Client: What surface of the target does the binder cover?

Consultant: A largely acidic stretch of helices, with a strand edge and nearby loops, on an S-adenosylmethionine decarboxylase family protein from Haloarcula. Every structure here is computed, and each mutation's effect is inferred from those predictions, not measured.

Client: The target sequence is MRESEVRVCDVFGVPPAVLRERDGLMSRLTDACEDAGLTILDEVHHDFESGGEGFTSVLLLVESHLAVHTWPEEEYVALTLDTSWQRDLTAELVDEMLAEIPHDSVTVETVTRQPKR

The starting antibody Fv is VH: EVQLVESGGGLVQPGGSLRLSCAASGFSVNNRQIHWVRQAPGKGLEWVASIRSNTGTIYYADSVKGRFTISADTSKNTAYLQMNSLRAEDTAVYYCARKGKRGFLAYWGQGTLVTVSS VL: DIQMTQSPSSLSASVGDRVTITCRASQSIYNFLAWYQQKPGKAPKLLIYSASSLQSGVPSRFSGSRSGTDFTLTISSLQPEDFATYYCQQKFPVSGTFGQGTKVEIK

Co-folded model of the target and the binder:
Amino acid sequence: MRESEVRVCDVFGVPPAVLRERDGLMSRLTDACEDAGLTILDEVHHDFESGGEGFTSVLLLVESHLAVHTWPEEEYVALTLDTSWQRDLTAELVDEMLAEIPHDSVTVETVTRQPKR
Amino acid sequence: EVQLVESGGGLVQPGGSLRLSCAASGFSVNNRQIHWVRQAPGKGLEWVASIRSNTGTIYYADSVKGRFTISADTSKNTAYLQMNSLRAEDTAVYYCARKGKRGFLAYWGQGTLVTVSS
Amino acid sequence: DIQMTQSPSSLSASVGDRVTITCRASQSIYNFLAWYQQKPGKAPKLLIYSASSLQSGVPSRFSGSRSGTDFTLTISSLQPEDFATYYCQQKFPVSGTFGQGTKVEIK
Repeated sequence: MRESEVRVCDVFGVPPAVLRERDGLMSRLTDACEDAGLTILDEVHHDFESGGEGFTSVLLLVESHLAVHTWPEEEYVALTLDTSWQRDLTAELVDEMLAEIPHDSVTVETVTRQPKR
Repeated sequence: EVQLVESGGGLVQPGGSLRLSCAASGFSVNNRQIHWVRQAPGKGLEWVASIRSNTGTIYYADSVKGRFTISADTSKNTAYLQMNSLRAEDTAVYYCARKGKRGFLAYWGQGTLVTVSS
Repeated sequence: DIQMTQSPSSLSASVGDRVTITCRASQSIYNFLAWYQQKPGKAPKLLIYSASSLQSGVPSRFSGSRSGTDFTLTISSLQPEDFATYYCQQKFPVSGTFGQGTKVEIK
């Protein structure tokens, strides 16, 4: 691995019901990771009981991770995919994840890590 | 090629127990969700249970919760459905299935018949 | 619990007919719906996923559409091999509830 990428996805116009159901959303996102050939090593979840009743979840993947933060009251979910893995597979994974989330629009930013200076 | 083969069905008395097996090939049961779906004679399909072995995530239908236990043995690449306290309404063909793209059940075994009768 | 109401329960049709089968969800399930075909003594076969996407290897005479909570499977020109029972299945949020099925019989 010489370069790695962080994909920062801001997903808007997501129905609050989708963003409150952690098990459903995370099941679909883990399916997308597995379909892309990633292995899930572990997962951590926290449900918020107040506010919009959103959640935070992190999937530990082989040499990578996916972080998910939902704000149902804002119809918004933040996805962060940090991978030291193949770039073309990372882009495909982002597309597969977005297909599992009903949304109006998305912004995807890519940050490249270069471990040498 | 992906294959799923169920076994372990048979005739059992009400209140009895039976363990179904789903032998998988062409993929690792540790890396995919395995589902059980049943179909009573002349009736529709009913989802029963699912397992994702690598995270230990398990779900059951309300109709079987507390009576059925889904498990997997990754060294044998096999999933199991332990059925306890069986009732006549549990009589069905039991299919094991694996999710394909978008999480819908694209791969199915041929089923194994469980008959619960006095 | 999300209820899936499938209609009709059965229908009779001739080869070449256009056939339409409907599933209604008791609440919004967005596009999280699939259609399956099942022939007697066989396991179900996935036809349509995500409401309208055609599964690989499935003939293009099959199509799916969504209008709100109403989902439609259409067979544009019925073939002899299409006489079967059809099921819808939802997966929102987690449970995989099936419709009760629609049997398509030869007229």

Consultant: Numbering is sequential along each chain. Binder residues are labelled heavy or light; all others are the target's.

Client: Does a variant with heavy Arg32 to Tyr, Arg52 to Ile and Asn54 to Glu gain or lose affinity?

Consultant: Both arginines contact Glu34, heavy Arg52 also pairs with Asp31, and heavy Asn54 grazes Ile40. Predicted affinity falls sharply, with no reliable pose. Removing two positive charges and adding a negative one probably suits this acidic surface poorly.

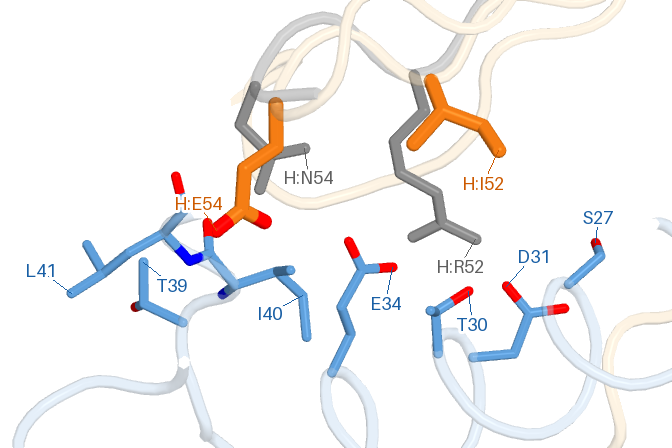
Heavy Arg52 to Ile and Asn54 to Glu, overlaid on the earlier pose near Asp31, Glu34 and Ile40, with old side chains gray, new ones orange and target residues blue. Only one of the repeated predictions is pictured each time, with dashes for its possible hydrogen bonds; the description keeps to bonds found in a majority of the models.

Client: Are heavy Gln33 to Lys, heavy Leu105 to Phe and light Ser53 to Thr likely to make it stickier?

Consultant: Heavy Gln33, in CDR-H1, brushes Ser27 and Asp31; the others make no steady contact. Yes, it is predicted to be stickier, and becomes the baseline. The lysine forms a salt bridge with Asp31 and hydrogen bonds to Ser27 and Thr30, making it the likeliest contributor, though it isn't isolated.

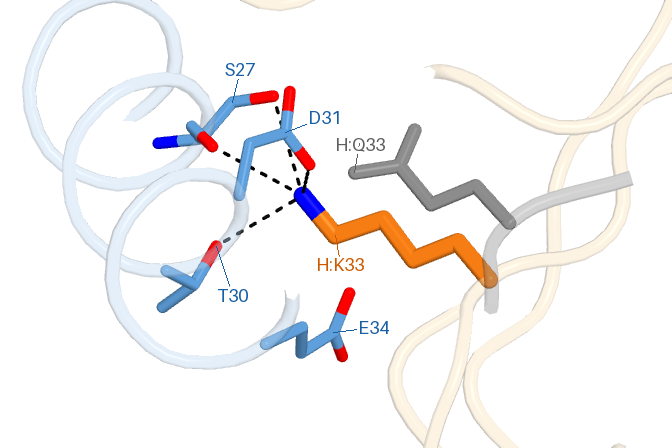
Heavy Gln33 to Lys beside Ser27, Thr30 and Asp31.

Client: Do heavy Lys33 to Glu, heavy Gly100 to Met and light Phe92 to Tyr tighten or loosen the complex?

Consultant: The lysine holds those new bonds, the glycine skims Asp35, and the phenylalanine rests on Val18. The modelled complex loosens greatly and has no dependable pose. A carboxylate facing Asp31 is a plausible cause.

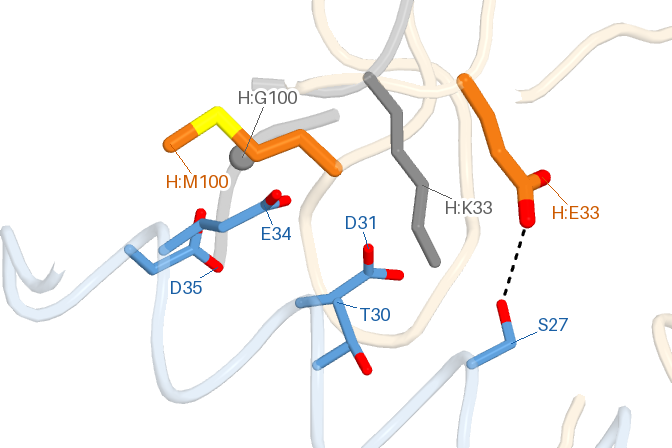
Heavy Lys33 to Glu and Gly100 to Met near Asp31 and Asp35.

Client: What does light Lys91 to Leu do to affinity?

Consultant: This CDR-L3 lysine lies against Arg28, despite their like charges, and pairs with Glu100. The variant is predicted to lose much affinity, with no clear pose. Leucine cannot form the salt bridge, which probably matters.

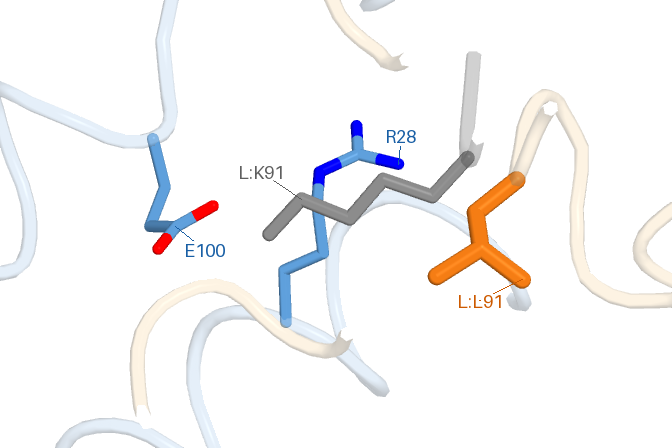
Light Lys91 to Leu near Arg28 and Glu100.

Client: Is it stickier with heavy Tyr59 to Ile, heavy Gly100 to Tyr and light Tyr30 to Arg?

Consultant: Heavy Tyr59 leans on Asp23, the glycine skims Asp35, and light Tyr30 covers Pro15 and Pro102. No, it is expected to be far less sticky, and its placement is uncertain. Losing two rings or crowding the glycine's space could be responsible.

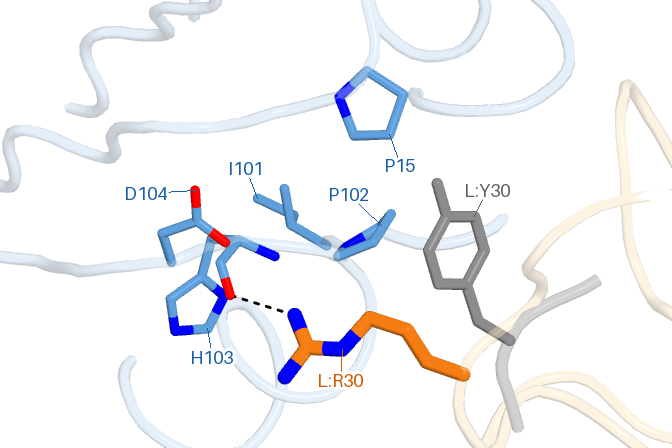
Light Tyr30 to Arg near Pro15 and Pro102.

Client: Does heavy Tyr59 to Arg tighten the complex?

Consultant: That CDR-H2 ring sits against Asp23. The modelled complex loosens. Arginine gains a salt bridge there, but heavy Lys33 loses its own to Asp31, so the new pairing may disturb a more useful one.

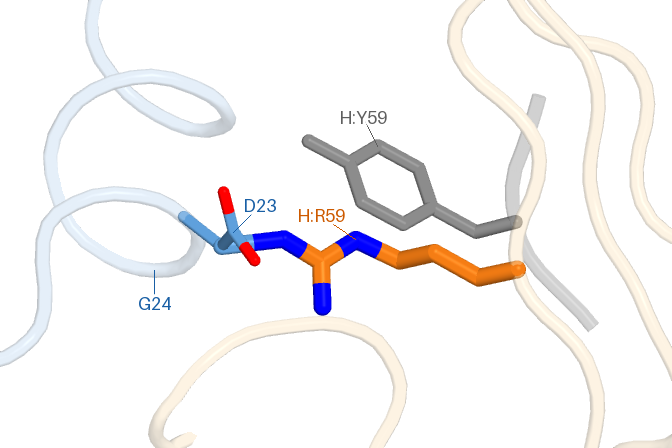
Heavy Tyr59 to Arg beside Asp23 and Gly24.

Client: Does light Tyr30 to Phe gain or lose affinity?

Consultant: The tyrosine, in CDR-L1, covers Pro15 and Pro102. The variant gains predicted affinity and is the new baseline. Phenylalanine keeps both prolines and adds Val18; this nonpolar patch probably prefers a ring without a hydroxyl.

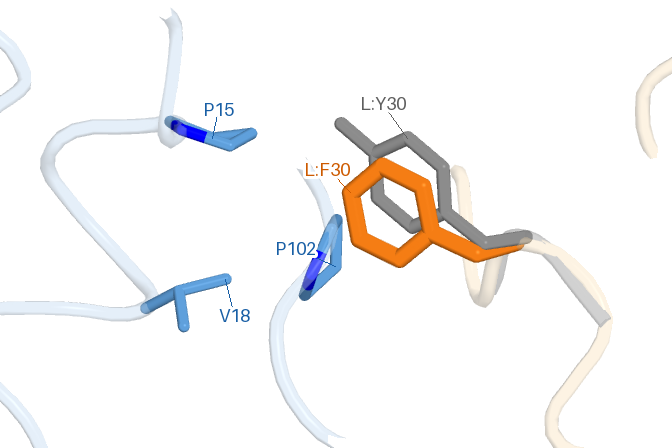
Light Tyr30 to Phe against Pro15, Val18 and Pro102.

Client: Would light Phe32 to Tyr make it stickier?

Consultant: That ring lies against Arg28, Glu100 and Pro102. No, predicted binding is about unchanged, so the baseline stays. Tyrosine adds hydrogen bonds to the backbone of Ala99, Glu100 and Ile101, perhaps only repaying the cost of taking its hydroxyl out of water.

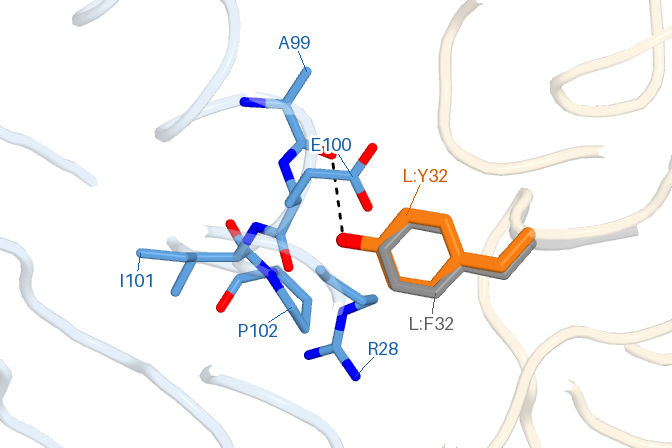
Light Phe32 to Tyr among Arg28, Ala99, Glu100, Ile101 and Pro102.

Client: Tighter or looser with heavy Thr55 to Ile and Arg102 to Gly?

Consultant: The threonine touches Ile40 and Asp42 and hydrogen bonds to Glu43; the arginine pairs with Glu96 and touches Ala99. The model is much looser. Isoleucine keeps only packing against Glu43, and glycine scarcely reaches Glu100. Either loss could matter.

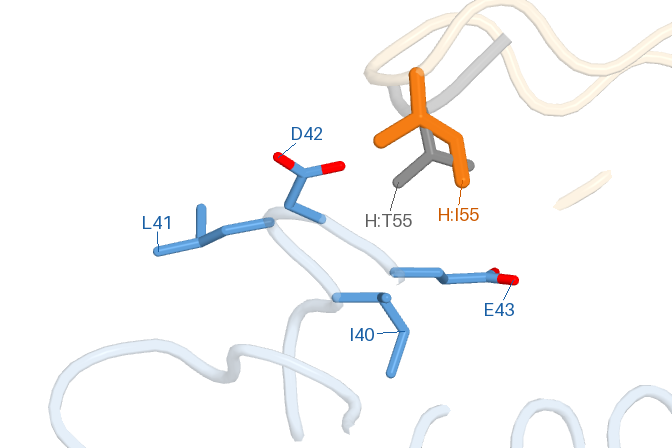
Heavy Thr55 to Ile beside Ile40, Asp42 and Glu43.

Client: How does affinity respond to heavy Arg102 to Gly with light Pro93 to Thr?

Consultant: The arginine, in CDR-H3, pairs with Glu96, while the proline grazes Glu21, Gly24 and Arg28. Predicted affinity rises, and both mutations enter the baseline. Light Thr93 and Phe92 now pack against Glu21, and the latter's backbone bonds to Arg28, suggesting a better seated CDR-L3. The arginine looks dispensable, which points to heavy Ile55 as the previous variant's problem.

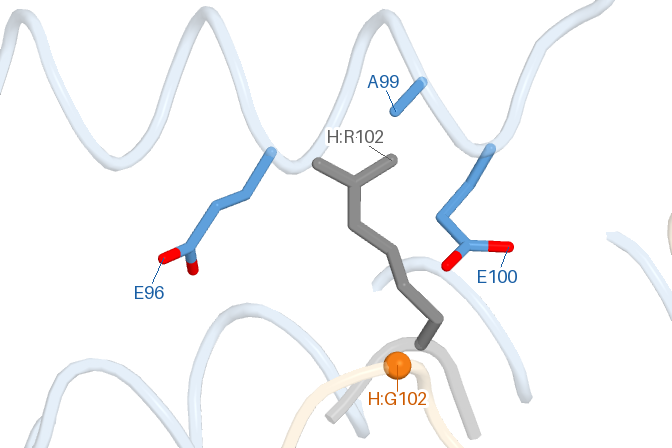
Heavy Arg102 to Gly near Glu96, Ala99 and Glu100.

Client: Are heavy Asn54 to Trp and Tyr59 to Arg likely to be stickier?

Consultant: The asparagine bonds to Ile40's backbone, and the tyrosine now hydrogen bonds to Asp23. No, far less sticky in the prediction. Tryptophan keeps the backbone bond and adds Glu34, but arginine hardly reaches Asp23, and heavy Lys33 lets go of Ser27. The heavy chain may be displaced.

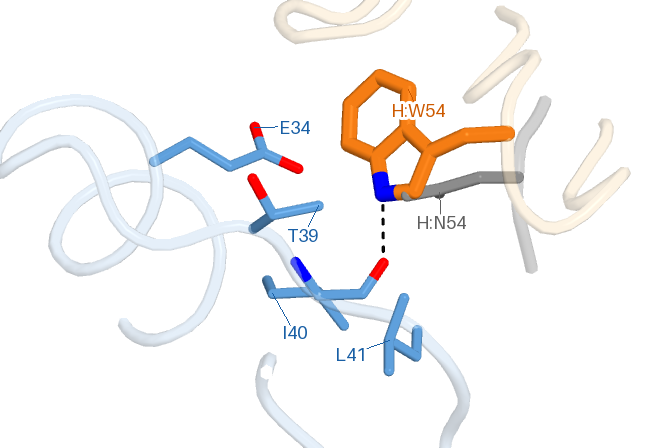
Heavy Asn54 to Trp near Glu34 and Ile40.

Client: On this baseline, does light Phe32 to Tyr tighten or loosen things?

Consultant: The ring still meets Arg28, Glu100 and Pro102. This time the modelled complex loosens. Tyrosine bonds to Arg28 and Glu100's backbone but leaves Pro102, so the hydroxyl seems to cost some packing in this setting.

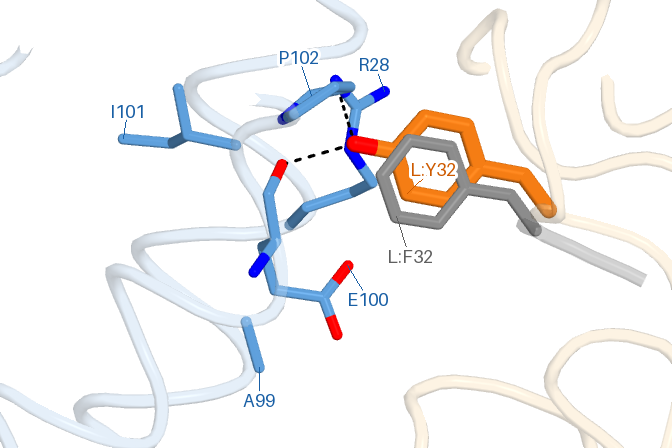
Light Phe32 to Tyr near Arg28, Glu100 and Pro102.

Client: Do heavy Thr57 to Leu, heavy Lys99 to Val and light Phe92 to Asn gain affinity?

Consultant: The threonine bonds to Glu43, the lysine pairs with Asp31, and the phenylalanine covers Val18 and Glu21. The variant loses predicted affinity. Leucine and valine keep contact without the polar bonds, while asparagine retains only the backbone bond to Arg28. Each may contribute.

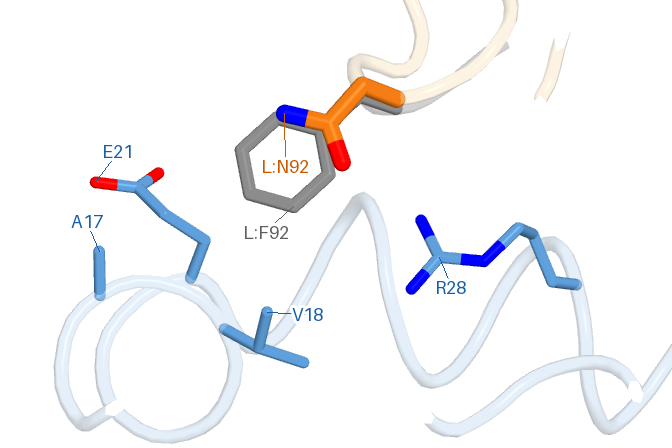
Light Phe92 to Asn near Val18, Glu21 and Arg28.

Client: Is it stickier with heavy Arg32 to Thr, light Lys91 to Leu and light Phe92 to Trp?

Consultant: The arginine pairs with Asp35, the lysine with Glu100, and the ring covers Val18 and Glu21. No, it is expected to be much less sticky. Tryptophan retains Val18, but both salt bridges vanish. The leucine's earlier showing alone makes it the main suspect.

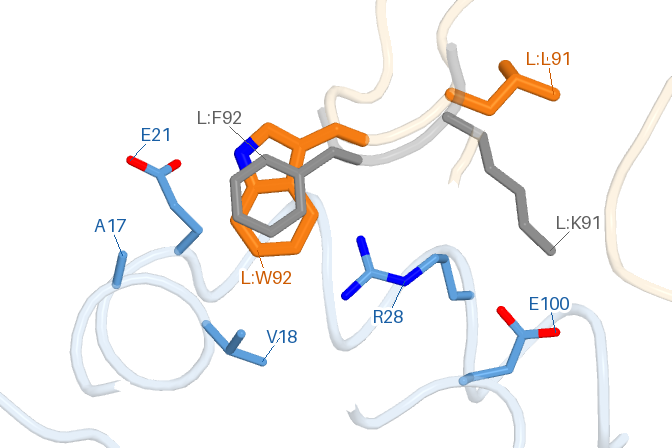
Light Phe92 to Trp and Lys91 to Leu near Val18, Arg28 and Glu100.

Client: What do heavy Arg32 to Asn and light Phe32 to Tyr do to the complex?

Consultant: The arginine contacts Glu34 and Asp35; the ring meets Arg28, Glu100 and Pro102. The modelled complex loosens. Asparagine only brushes Glu34, and tyrosine again leaves Pro102. Since the tyrosine alone also sets this baseline back, the arginine's share is unclear.

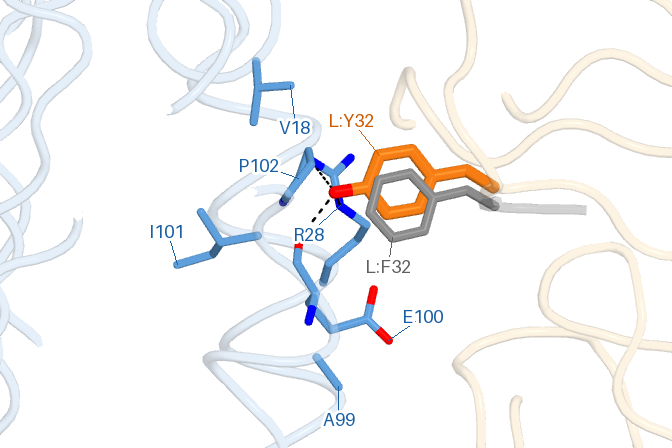
Light Phe32 to Tyr beside Arg28, Glu100 and Pro102.

Client: Does heavy Arg52 to Glu gain or lose affinity?

Consultant: This CDR-H2 arginine touches Thr30 and Ile40 and pairs with Glu34 and Glu43. Neither; predicted affinity is roughly conserved, and the baseline stays. Glutamate faces two like charges, and heavy Thr55 and Thr57 lose their bonds to Glu43. The contacts don't explain this tolerance.

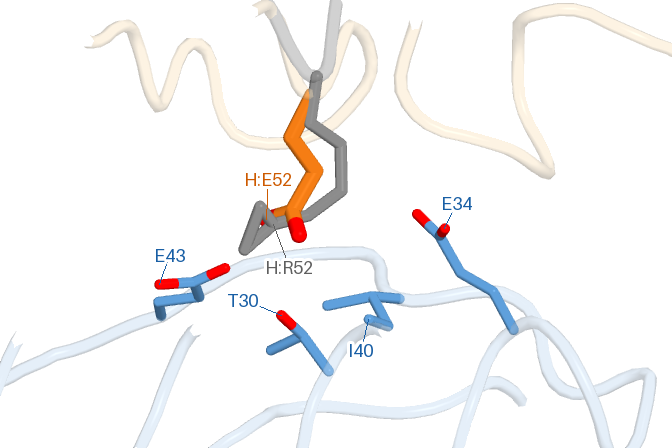
Heavy Arg52 to Glu near Glu34 and Glu43.

Client: Would heavy Tyr59 to His, heavy Lys99 to Tyr and light Phe32 to His be stickier?

Consultant: The tyrosine bonds to Asp23, the lysine pairs with Asp31, and the phenylalanine meets Arg28, Glu100 and Pro102. No, far less sticky by prediction. Heavy His59 preserves its contacts, but heavy Tyr99 cannot form the salt bridge and light His32 misses Pro102, making those two likelier causes.

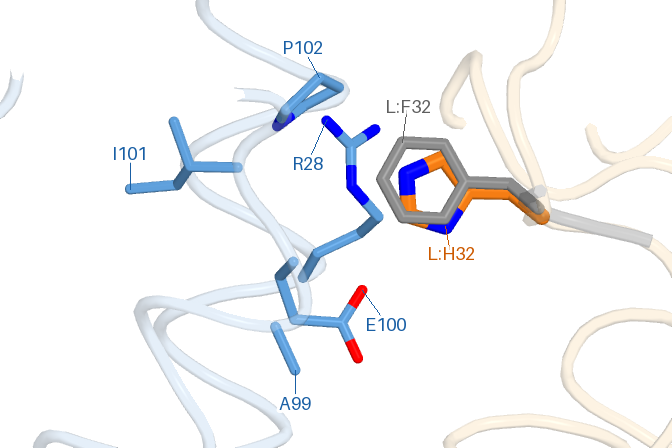
Light Phe32 to His near Arg28, Glu100 and Pro102.

Client: Which design comes out best overall?

Consultant: The one carrying heavy Lys33, Gly102 and Phe105 with light Phe30, Thr53 and Thr93. It is predicted to bind far better than the start, with a confidently modelled interface: VH: EVQLVESGGGLVQPGGSLRLSCAASGFSVNNRKIHWVRQAPGKGLEWVASIRSNTGTIYYADSVKGRFTISADTSKNTAYLQMNSLRAEDTAVYYCARKGKGGFFAYWGQGTLVTVSS VL: DIQMTQSPSSLSASVGDRVTITCRASQSIFNFLAWYQQKPGKAPKLLIYSASTLQSGVPSRFSGSRSGTDFTLTISSLQPEDFATYYCQQKFTVSGTFGQGTKVEIK

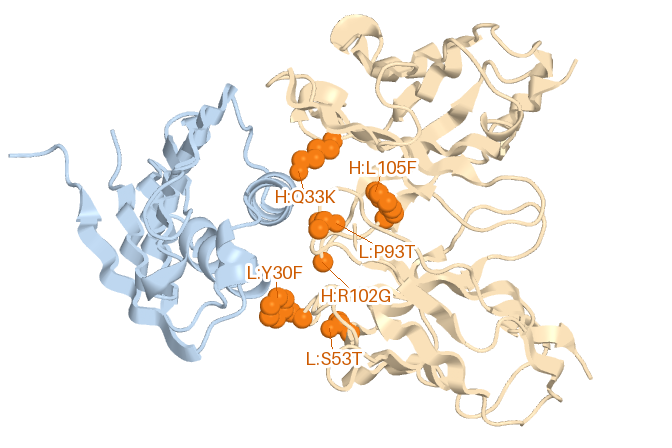
The final complex, with the target pale blue, the binder pale orange and side chains that differ from the start as orange spheres.

Client: So what does this target want from a binder?

Consultant: The predictions favor well placed lysines: light Lys91 facing Glu100, and heavy Lys33 and Lys99 facing Asp31, though the heavy pair's evidence comes from combined mutations. They favor phenylalanine at light 30, 32 and 92, covering Pro15, Val18, Pro102 and Arg28, and tyrosine at heavy 59 against Asp23. Small polar residues at heavy 54, 55 and 57 seem to suit the strand edge from Ile40 to Glu43.

They argue against removing those lysines, adding hydroxyls at light 30 or 32, and probably enlarging heavy Gly100. Positive charge is not a general recipe: arginine at heavy 59 weakens predicted binding, and the salt bridges of heavy Arg52 and Arg102 appear expendable.